A nanobody against a Halobacteriales transcription antitermination protein

A helical surface that mixes carboxylates with aromatic and basic side chains poses a problem of compensation: its polar groups are well solvated, and a binder must repay the water it displaces. Here the surface belongs to a transcription antitermination protein from Halobacteriales, and the binder is a nanobody. All structures and binding effects are computed, and none is measured.

Target sequence: MNAADFLDGIRQEQQTELSRLGSSKSLYADTEGEMEEDAVLAAVADVFYHADSIFEDWADDADGAAADLLADAADLAGEQYGTVAGELDDHEPGDPSPLAEYLQGLDTDPERVAGVLGWALVVDNKIGQAVGFFVGQASPGTASTFRDVRGTVESLVDDAPDVLVDVCDSSDDEELAHDAAVGTVQAAYDDYFDTLEDLGVNPKPVC

Starting nanobody: QVQLVESGGGLVQPGRSLRLSCAASGYTVSSRTNAWYRQAPGKQRELVASIYFDGRTNYADSVKGRFTISRDNGKNTVYLQMNSLKPEDTAVYYCNVEAYDYWGQGTQVTVSS

Co-folded model of the target and the binder:
């Protein structure tokens, strides 16, 4: 297994899904059509809130390089939750999203490290759109905050593939990792699609 | 690169059954959410059934209990089993993968006595 080839393979295979998850329609879905600054902040805070809990539980169960990455991911999620929620008056986290629920079902270290990678790819795209949103709202301080948040998430995208090389001992492990990364992106994409359909919005670009 | 080829449509009497097939190439059906849509004359295209990447299914209220979506991962094929067909099911049926904006020619289903 080659770390760069694994990452590039996931990006290529999931290119359409990741692009759409980074679109303004994705932010519209995440806010239930309430494209306002507080709704965007709340939606992003929820993503980090649930990830923090999941990654802490995984780090407690793991060993070696997997435990180190999962602990770093949990610390990152907790810090970024505090950063984003700090822009809100009393944030009340919502229920876990379908993305969070999918992650909770992953069991092995190859699956969980790949789940962190898939999560980071999804969130990197969503935060990128949030930056654009706050620029459009003439909120440069908040846009700058989200650029910094995005940068920390990108560190997981960079680090997780190297850990996968370390924790995958067989082709079966590599297949589990591939399926978990793809499944993580797909869980987010299906939620995007279903939410937009429920809101009466076409999830696909106009032809 | 992605290709979806629908087949299995036809003219049938009410109460009969048909099975539609969607042969896929250019992607693995188990790695994506696949769906069947239909469009009747003068109406908008509507979702009939979905099968998610993890195997969960979803159905339009009008077809629940009569239609079954399934897949055969070995053949890279998605199916729609349509039982107890009604004249209201008359439409062109299209298979689709949710990530792609591809609508083939479809397969005509006509339910008439």
């Amino acid at each position: 297994m080659n770390a760069a080839d694994f990452l590039d393979g996931i990006r290529q295979e999931q290119q359409t899904e990741l692009s759409r998850l980074g679109s303004s329609k994705s932010l519209y879905a995440d806010t239930e059509g309430e494209m306002e600054e507080d709704a965007v902040l709340a939606a992003v805070a929820d993503v980090f809130y649930h990830a923090d809990s999941i990654f802490e539980d995984w780090a407690d169960d793991a060993d070696g390089a997997a435990a180190d990455l999962l602990a770093d991911a949990a610390d990152l999620a907790g810090e970024q939750y505090g950063t984003v929620a700090g822009e809100l008056d009393d944030h009340e986290p919502g229920d876990p999203s379908p993305l969070a629920e999918y992650l909770q079902g992953l069991d092995t270290d190859p699956e969980r490290v790949a789940g962190v990678l898939g999560w980071a790819l999804v969130v990197d795209n969503k935060i990128g759109q949030a930056v654009g949103f706050f620029v459009g709202q003439a909120s440069p301080g908040t846009a700058s905050t989200f650029r910094d948040v995005r940068g920390t998430v990108e560190s997981l995208v960079d680090d997780a593939p190297d850990v996968l090389v370390d924790v995958c001992d067989s082709s079966d492990d590599e297949e589990l990792a591939h399926d978990a990364a793809v499944g993580t992106v797909q869980a987010a994409y299906d939620d995007y699609f279903d939410t937009l359909e429920d809101l009466g919005v076409n999830p696909k670009p106009v032809c | 690169q992605v290709q979806l080829v629908e087949s299995g449509g036809g003219l049938v009497q009410p109460g009969r059954s048909l099975r539609l097939s969607c042969a896929a190439s250019g992607y693995t059906v188990s790695s994506r959410t696949n769906a069947w849509y239909r469009q009747a004359p003068g109406k908008q295209r509507e979702l009939v059934a979905s099968i998610y990447f993890d195997g969960r299914t979803n159905y339009a209220d009008s077809v629940k209990g009569r239609f079954t979506i399934s897949r055969d991962n070995g053949k890279n094929t998605v199916y729609l089993q349509m039982n107890s067909l009604k004249p209201e099911d008359t439409a062109v049926y299209y298979c689709n993968v949710e990530a792609y904006d591809y609508w083939g020619q479809g397969t005509q289903v006509t339910v008439s006595s």

Numbering is sequential along each chain, not by an antibody scheme. Each mutant carries substitutions in the incumbent, the best nanobody so far.

Y52->N shortens a CDR2 tyrosine whose partners are unknown, since the starting design has no reliable binding pose. The mutant is disfavored by the calculation. It also lacks a reliable pose, so contacts cannot explain the difference.

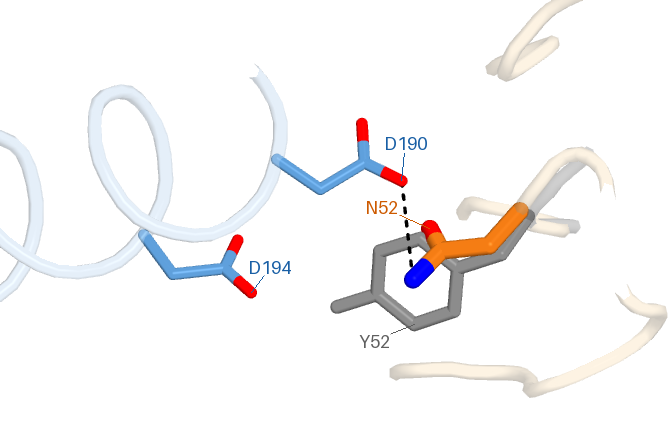
Y52->N near target D190 and D194, with the old side chain gray, the new one orange and target residues blue. Throughout, dashed lines are the polar contacts of just the one model drawn; the text goes by what most predictions agree on, which may be fewer bonds.

V97->P + D101->S alters two CDR3 residues, likewise without assignable contacts. Predicted binding is stronger, and the mutant becomes the incumbent. A defined pose appears: the P97 backbone hydrogen-bonds to target K204, and S101 to target R20 and the P205 backbone. Proline may restrain the loop, while serine removes a negative charge near an acidic protein, but their contributions cannot be separated.

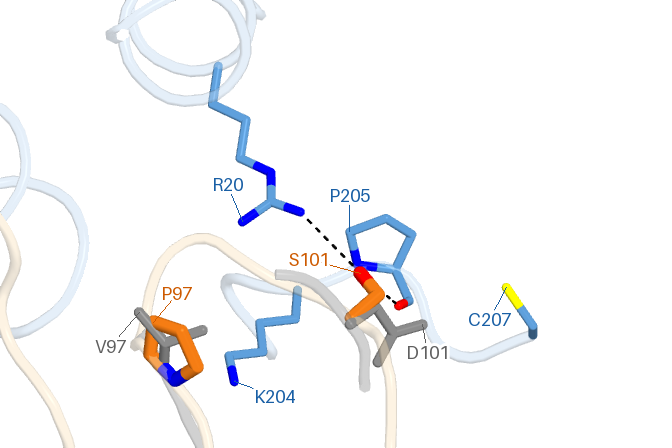
V97->P + D101->S with target R20, K204, P205 and C207.

R32->K exchanges a CDR1 arginine that forms a salt bridge with target E17 and hydrogen-bonds to the E13 backbone. The mutant comes out ahead in the prediction and is kept. Lysine preserves both interactions and adds packing against target Q186. Binder S31 gains a hydrogen bond to target E13, and binder A99 reaches target T16. The slimmer cation may allow a closer fit.

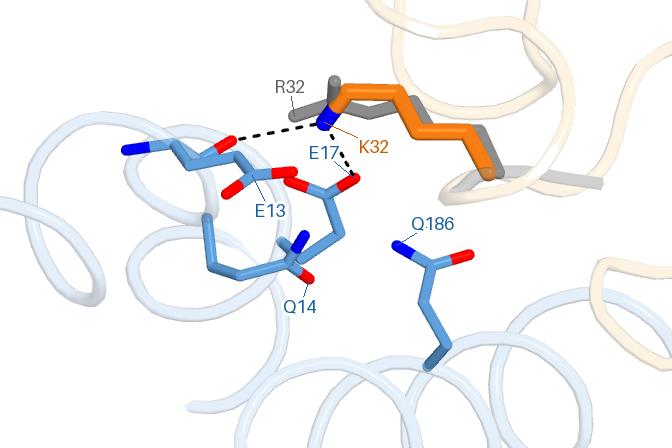
R32->K among target E13, Q14, E17 and Q186.

F53->D replaces a CDR2 ring that rests on target Y102, G183, Q186 and A187. Predicted binding is far weaker, and no dependable pose remains. A carboxylate is probably a poor cover for this largely nonpolar patch, being both small and costly to desolvate.

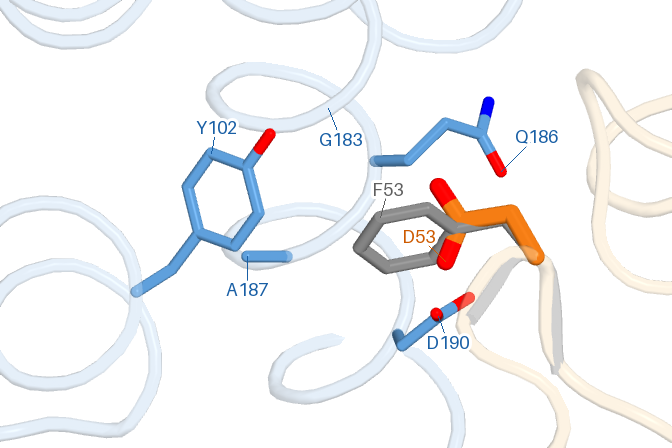
F53->D laid onto the incumbent's pose, beside target Y102, G183, Q186, A187 and D190.

N96->S shortens a CDR3 residue that hydrogen-bonds to target K204. The calculation strongly disfavors the mutant and cannot place it with confidence. Serine may fall short of the lysine, or the asparagine may support the loop's shape.

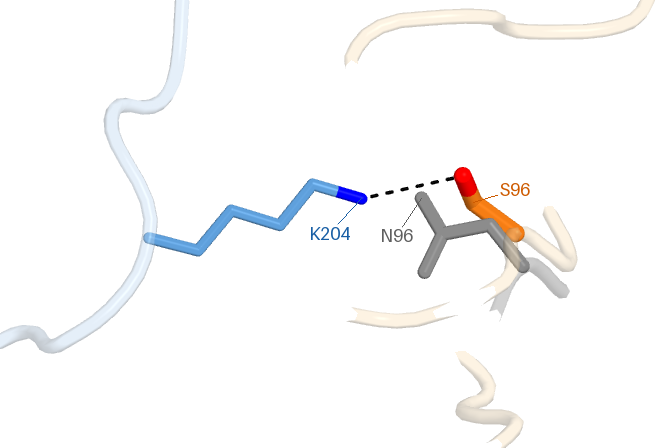
N96->S beside target K204.

S31->T + F53->T alters both the serine bonded to target E13 and the ring covering the patch around target G183. The mutant comes out far behind in the prediction, with no settled pose. Loss of the ring is a plausible cause, as in F53->D, although T31 may contribute.

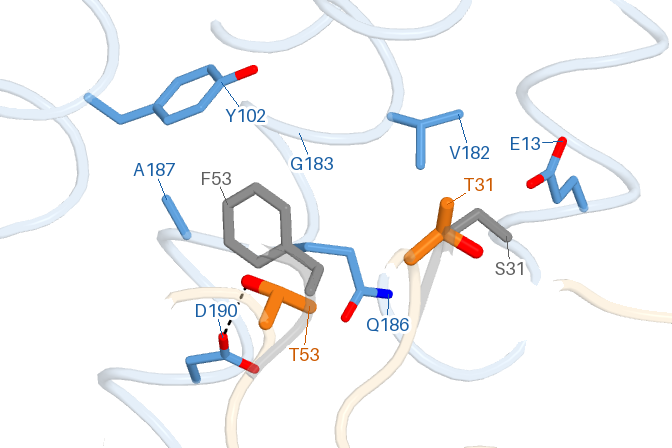
S31->T + F53->T with target E13, Y102, G183, Q186 and A187.

Y52->R replaces a tyrosine that now lies against target D190 and D194 and hydrogen-bonds to the latter. Predicted binding is weaker. Arginine makes a salt bridge with D190 but gives up the tyrosine's contacts, suggesting that complementary charge does not repay the lost packing and hydrogen bond.

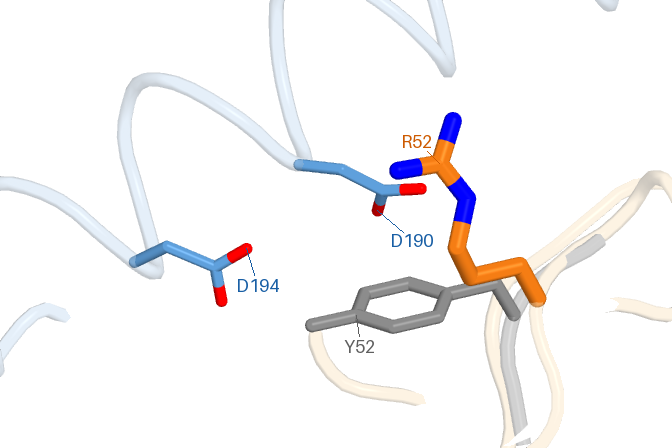
Y52->R facing target D190 and D194.

F53->V + A99->S changes the same CDR2 phenylalanine and a CDR3 alanine that touches target T16, E17 and Y189, with its backbone bonded to R20. The pair is heavily disfavored by the calculation, and the pose becomes uncertain. Valine may be too small for the patch despite being hydrophobic, though the serine's effect is not isolated.

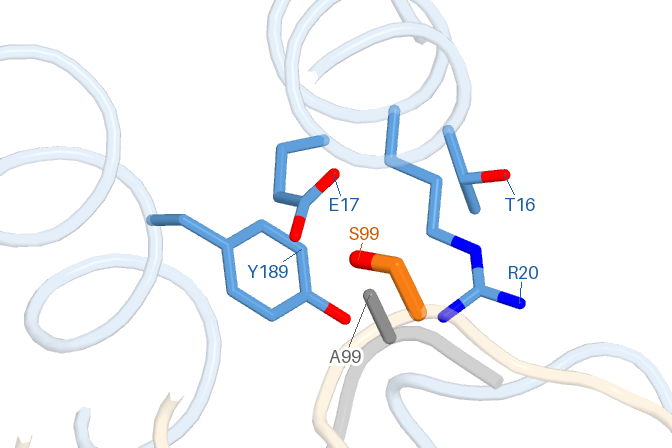
A99->S laid onto the incumbent's pose, near target T16, E17, R20 and Y189.

F53->T + N96->W exchanges the ring on the target's G183 patch and the amide bonded to target K204. Predicted binding is much weaker, with no credible pose. Both positions have already proved sensitive to single substitutions, so either could be responsible.

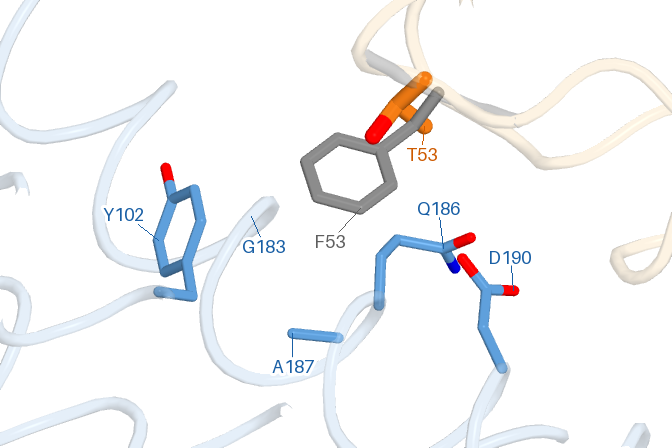
F53->T laid onto the incumbent's pose, near target Y102, G183, Q186 and A187.

S31->Y puts a large aromatic side chain in place of the serine that hydrogen-bonds to target E13. The prediction is essentially unchanged, and the incumbent stays. Tyrosine lies against target E13, H178 and V182 and hydrogen-bonds to H178, while binder S101 gains packing with target P205. These additions may merely offset the lost bond to E13.

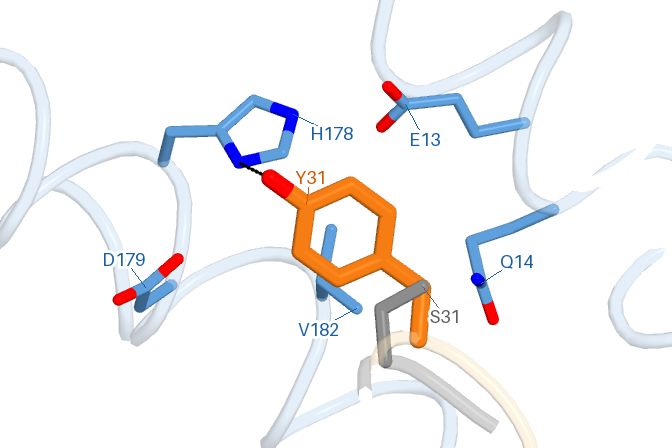
S31->Y among target E13, Q14, H178, D179 and V182.

Y52->D + S101->V replaces the tyrosine on target D190 and D194 and the serine bonded to target R20. The mutant falls far behind in the prediction and cannot be reliably positioned. Aspartate would face two like charges, and valine has no hydroxyl to offer the arginine; either could account for the loss.

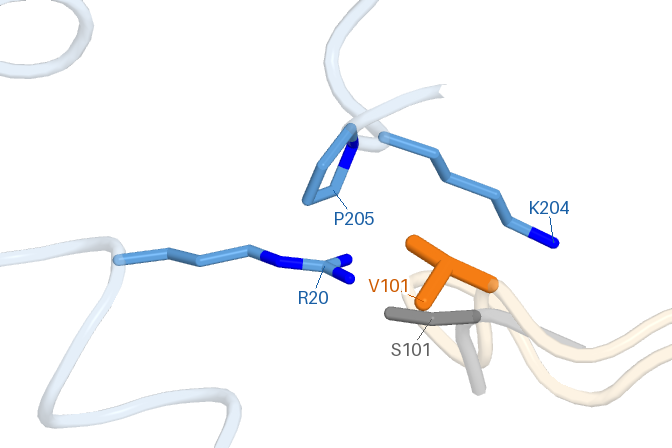
S101->V laid onto the incumbent's pose, with target R20, K204 and P205.

E98->R reverses a charge in CDR3. The glutamate rests against target F193, bonds through its backbone to Y189, and sits close to the D190 and D194 carboxylates. The substitution is favored by the calculation and carried forward. Arginine keeps the F193 contact and forms salt bridges with both aspartates, apparently turning repulsion into attraction.

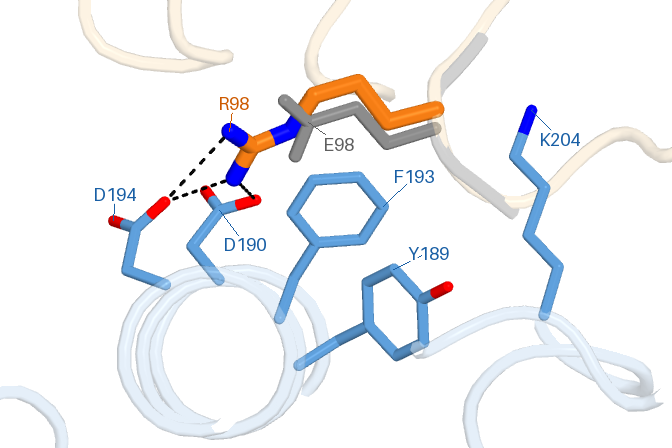
E98->R with target Y189, D190, F193, D194 and K204.

A99->N enlarges the alanine that touches target T16, E17 and Y189 and bonds through its backbone to R20. Predicted binding is stronger, making this the incumbent. Of those contacts, asparagine retains only the backbone bond. Elsewhere, the backbones of binder S31 and R98 gain hydrogen bonds to target Q14 and Y189, respectively, and binder Y100 meets target F193. Binder T33 and Y52 lose their respective packing against target D190 and D194, and Y100 loses a backbone bond to target K204. The interface seems to resettle, and no single contact explains the gain.

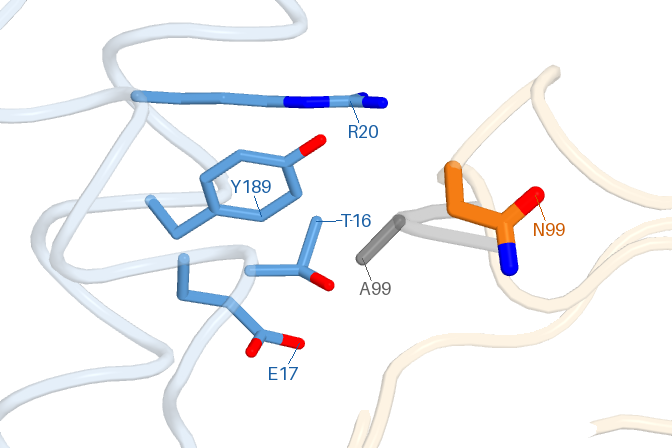
A99->N near target T16, E17, R20 and Y189.

R98->L replaces the arginine that bridges target D190 and D194, lies against F193 and makes a backbone bond to Y189. The calculation strongly disfavors it, leaving no trustworthy pose. Leucine could offer packing but no charge, which suggests that the salt bridges matter. They may not be the whole explanation, since glutamate here supports a pose in earlier designs.

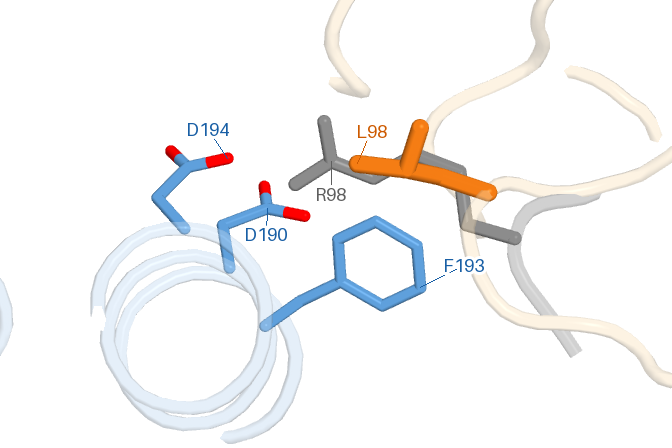
R98->L laid onto the incumbent's pose, beside target D190, F193 and D194.

T33->L changes a CDR1 threonine that hydrogen-bonds to target D190 and, through its backbone, to Q186. Predicted binding is far weaker, and the pose is no longer well defined. Leucine probably crowds the site while depriving the carboxylate of a hydroxyl partner.

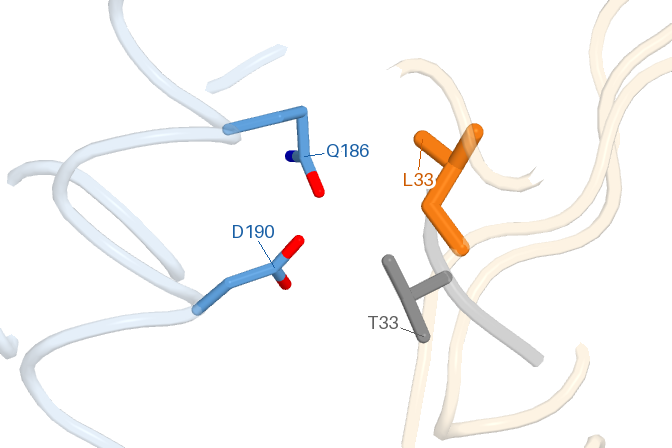
T33->L beside target Q186 and D190.

S31->G removes the side chain of a serine that now rests against target E13 and makes a backbone bond to Q14. The mutant comes out behind in the prediction. Glycine only grazes target Q14, V182 and Q186, although binder Y52 regains packing with target D194. Since tyrosine is tolerated here, the position may need a side chain for contact or backbone restraint.

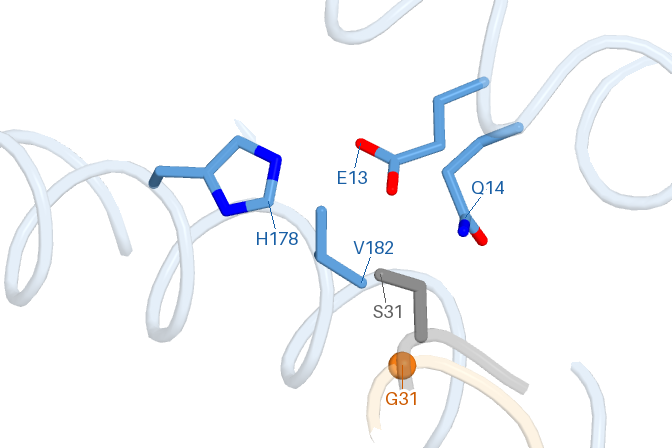
S31->G among target E13, Q14, H178 and V182.

The best design overall carries R32->K + V97->P + E98->R + A99->N + D101->S. It comes out far ahead of the start in the prediction, with a confidently modelled interface.

Final nanobody: QVQLVESGGGLVQPGRSLRLSCAASGYTVSSKTNAWYRQAPGKQRELVASIYFDGRTNYADSVKGRFTISRDNGKNTVYLQMNSLKPEDTAVYYCNPRNYSYWGQGTQVTVSS

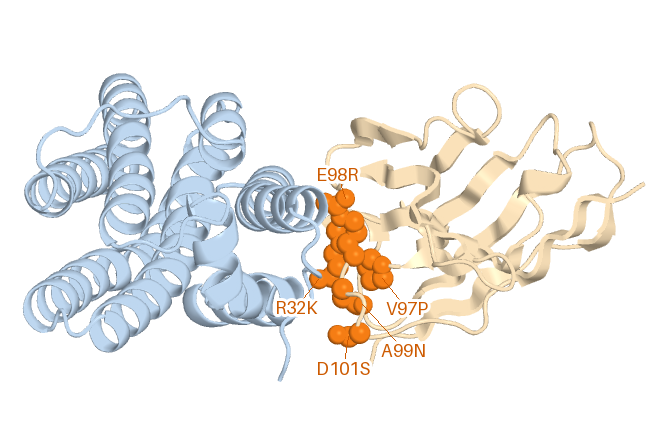
The whole final complex, with the target pale blue, the binder pale orange and side chains that differ from the start as orange spheres.

The predictions favor a binder that meets this target's carboxylates with well-placed cations and hydroxyls. Binder K32 pairs with target E17, and binder R98 with target D190 and D194, which also accept hydrogen bonds from binder T33 and Y52. Aromatic rings supply packing: binder F53 covers the patch around target G183 and A187, while binder Y100, never varied, lies against target F193, P203 and K204 and bonds to E197. In CDR3, the calculation prefers asparagines at 96 and 99, with P97 and S101 favored as a pair. Position 31 accepts serine or tyrosine.

The predictions argue against acidic side chains facing the target's aspartates or its nonpolar patch, leucine at 33 or 98, glycine at 31, and loss of the ring at 53. Positive charge helps only where it fits: near the same two aspartates, arginine is favored at 98 and disfavored at 52.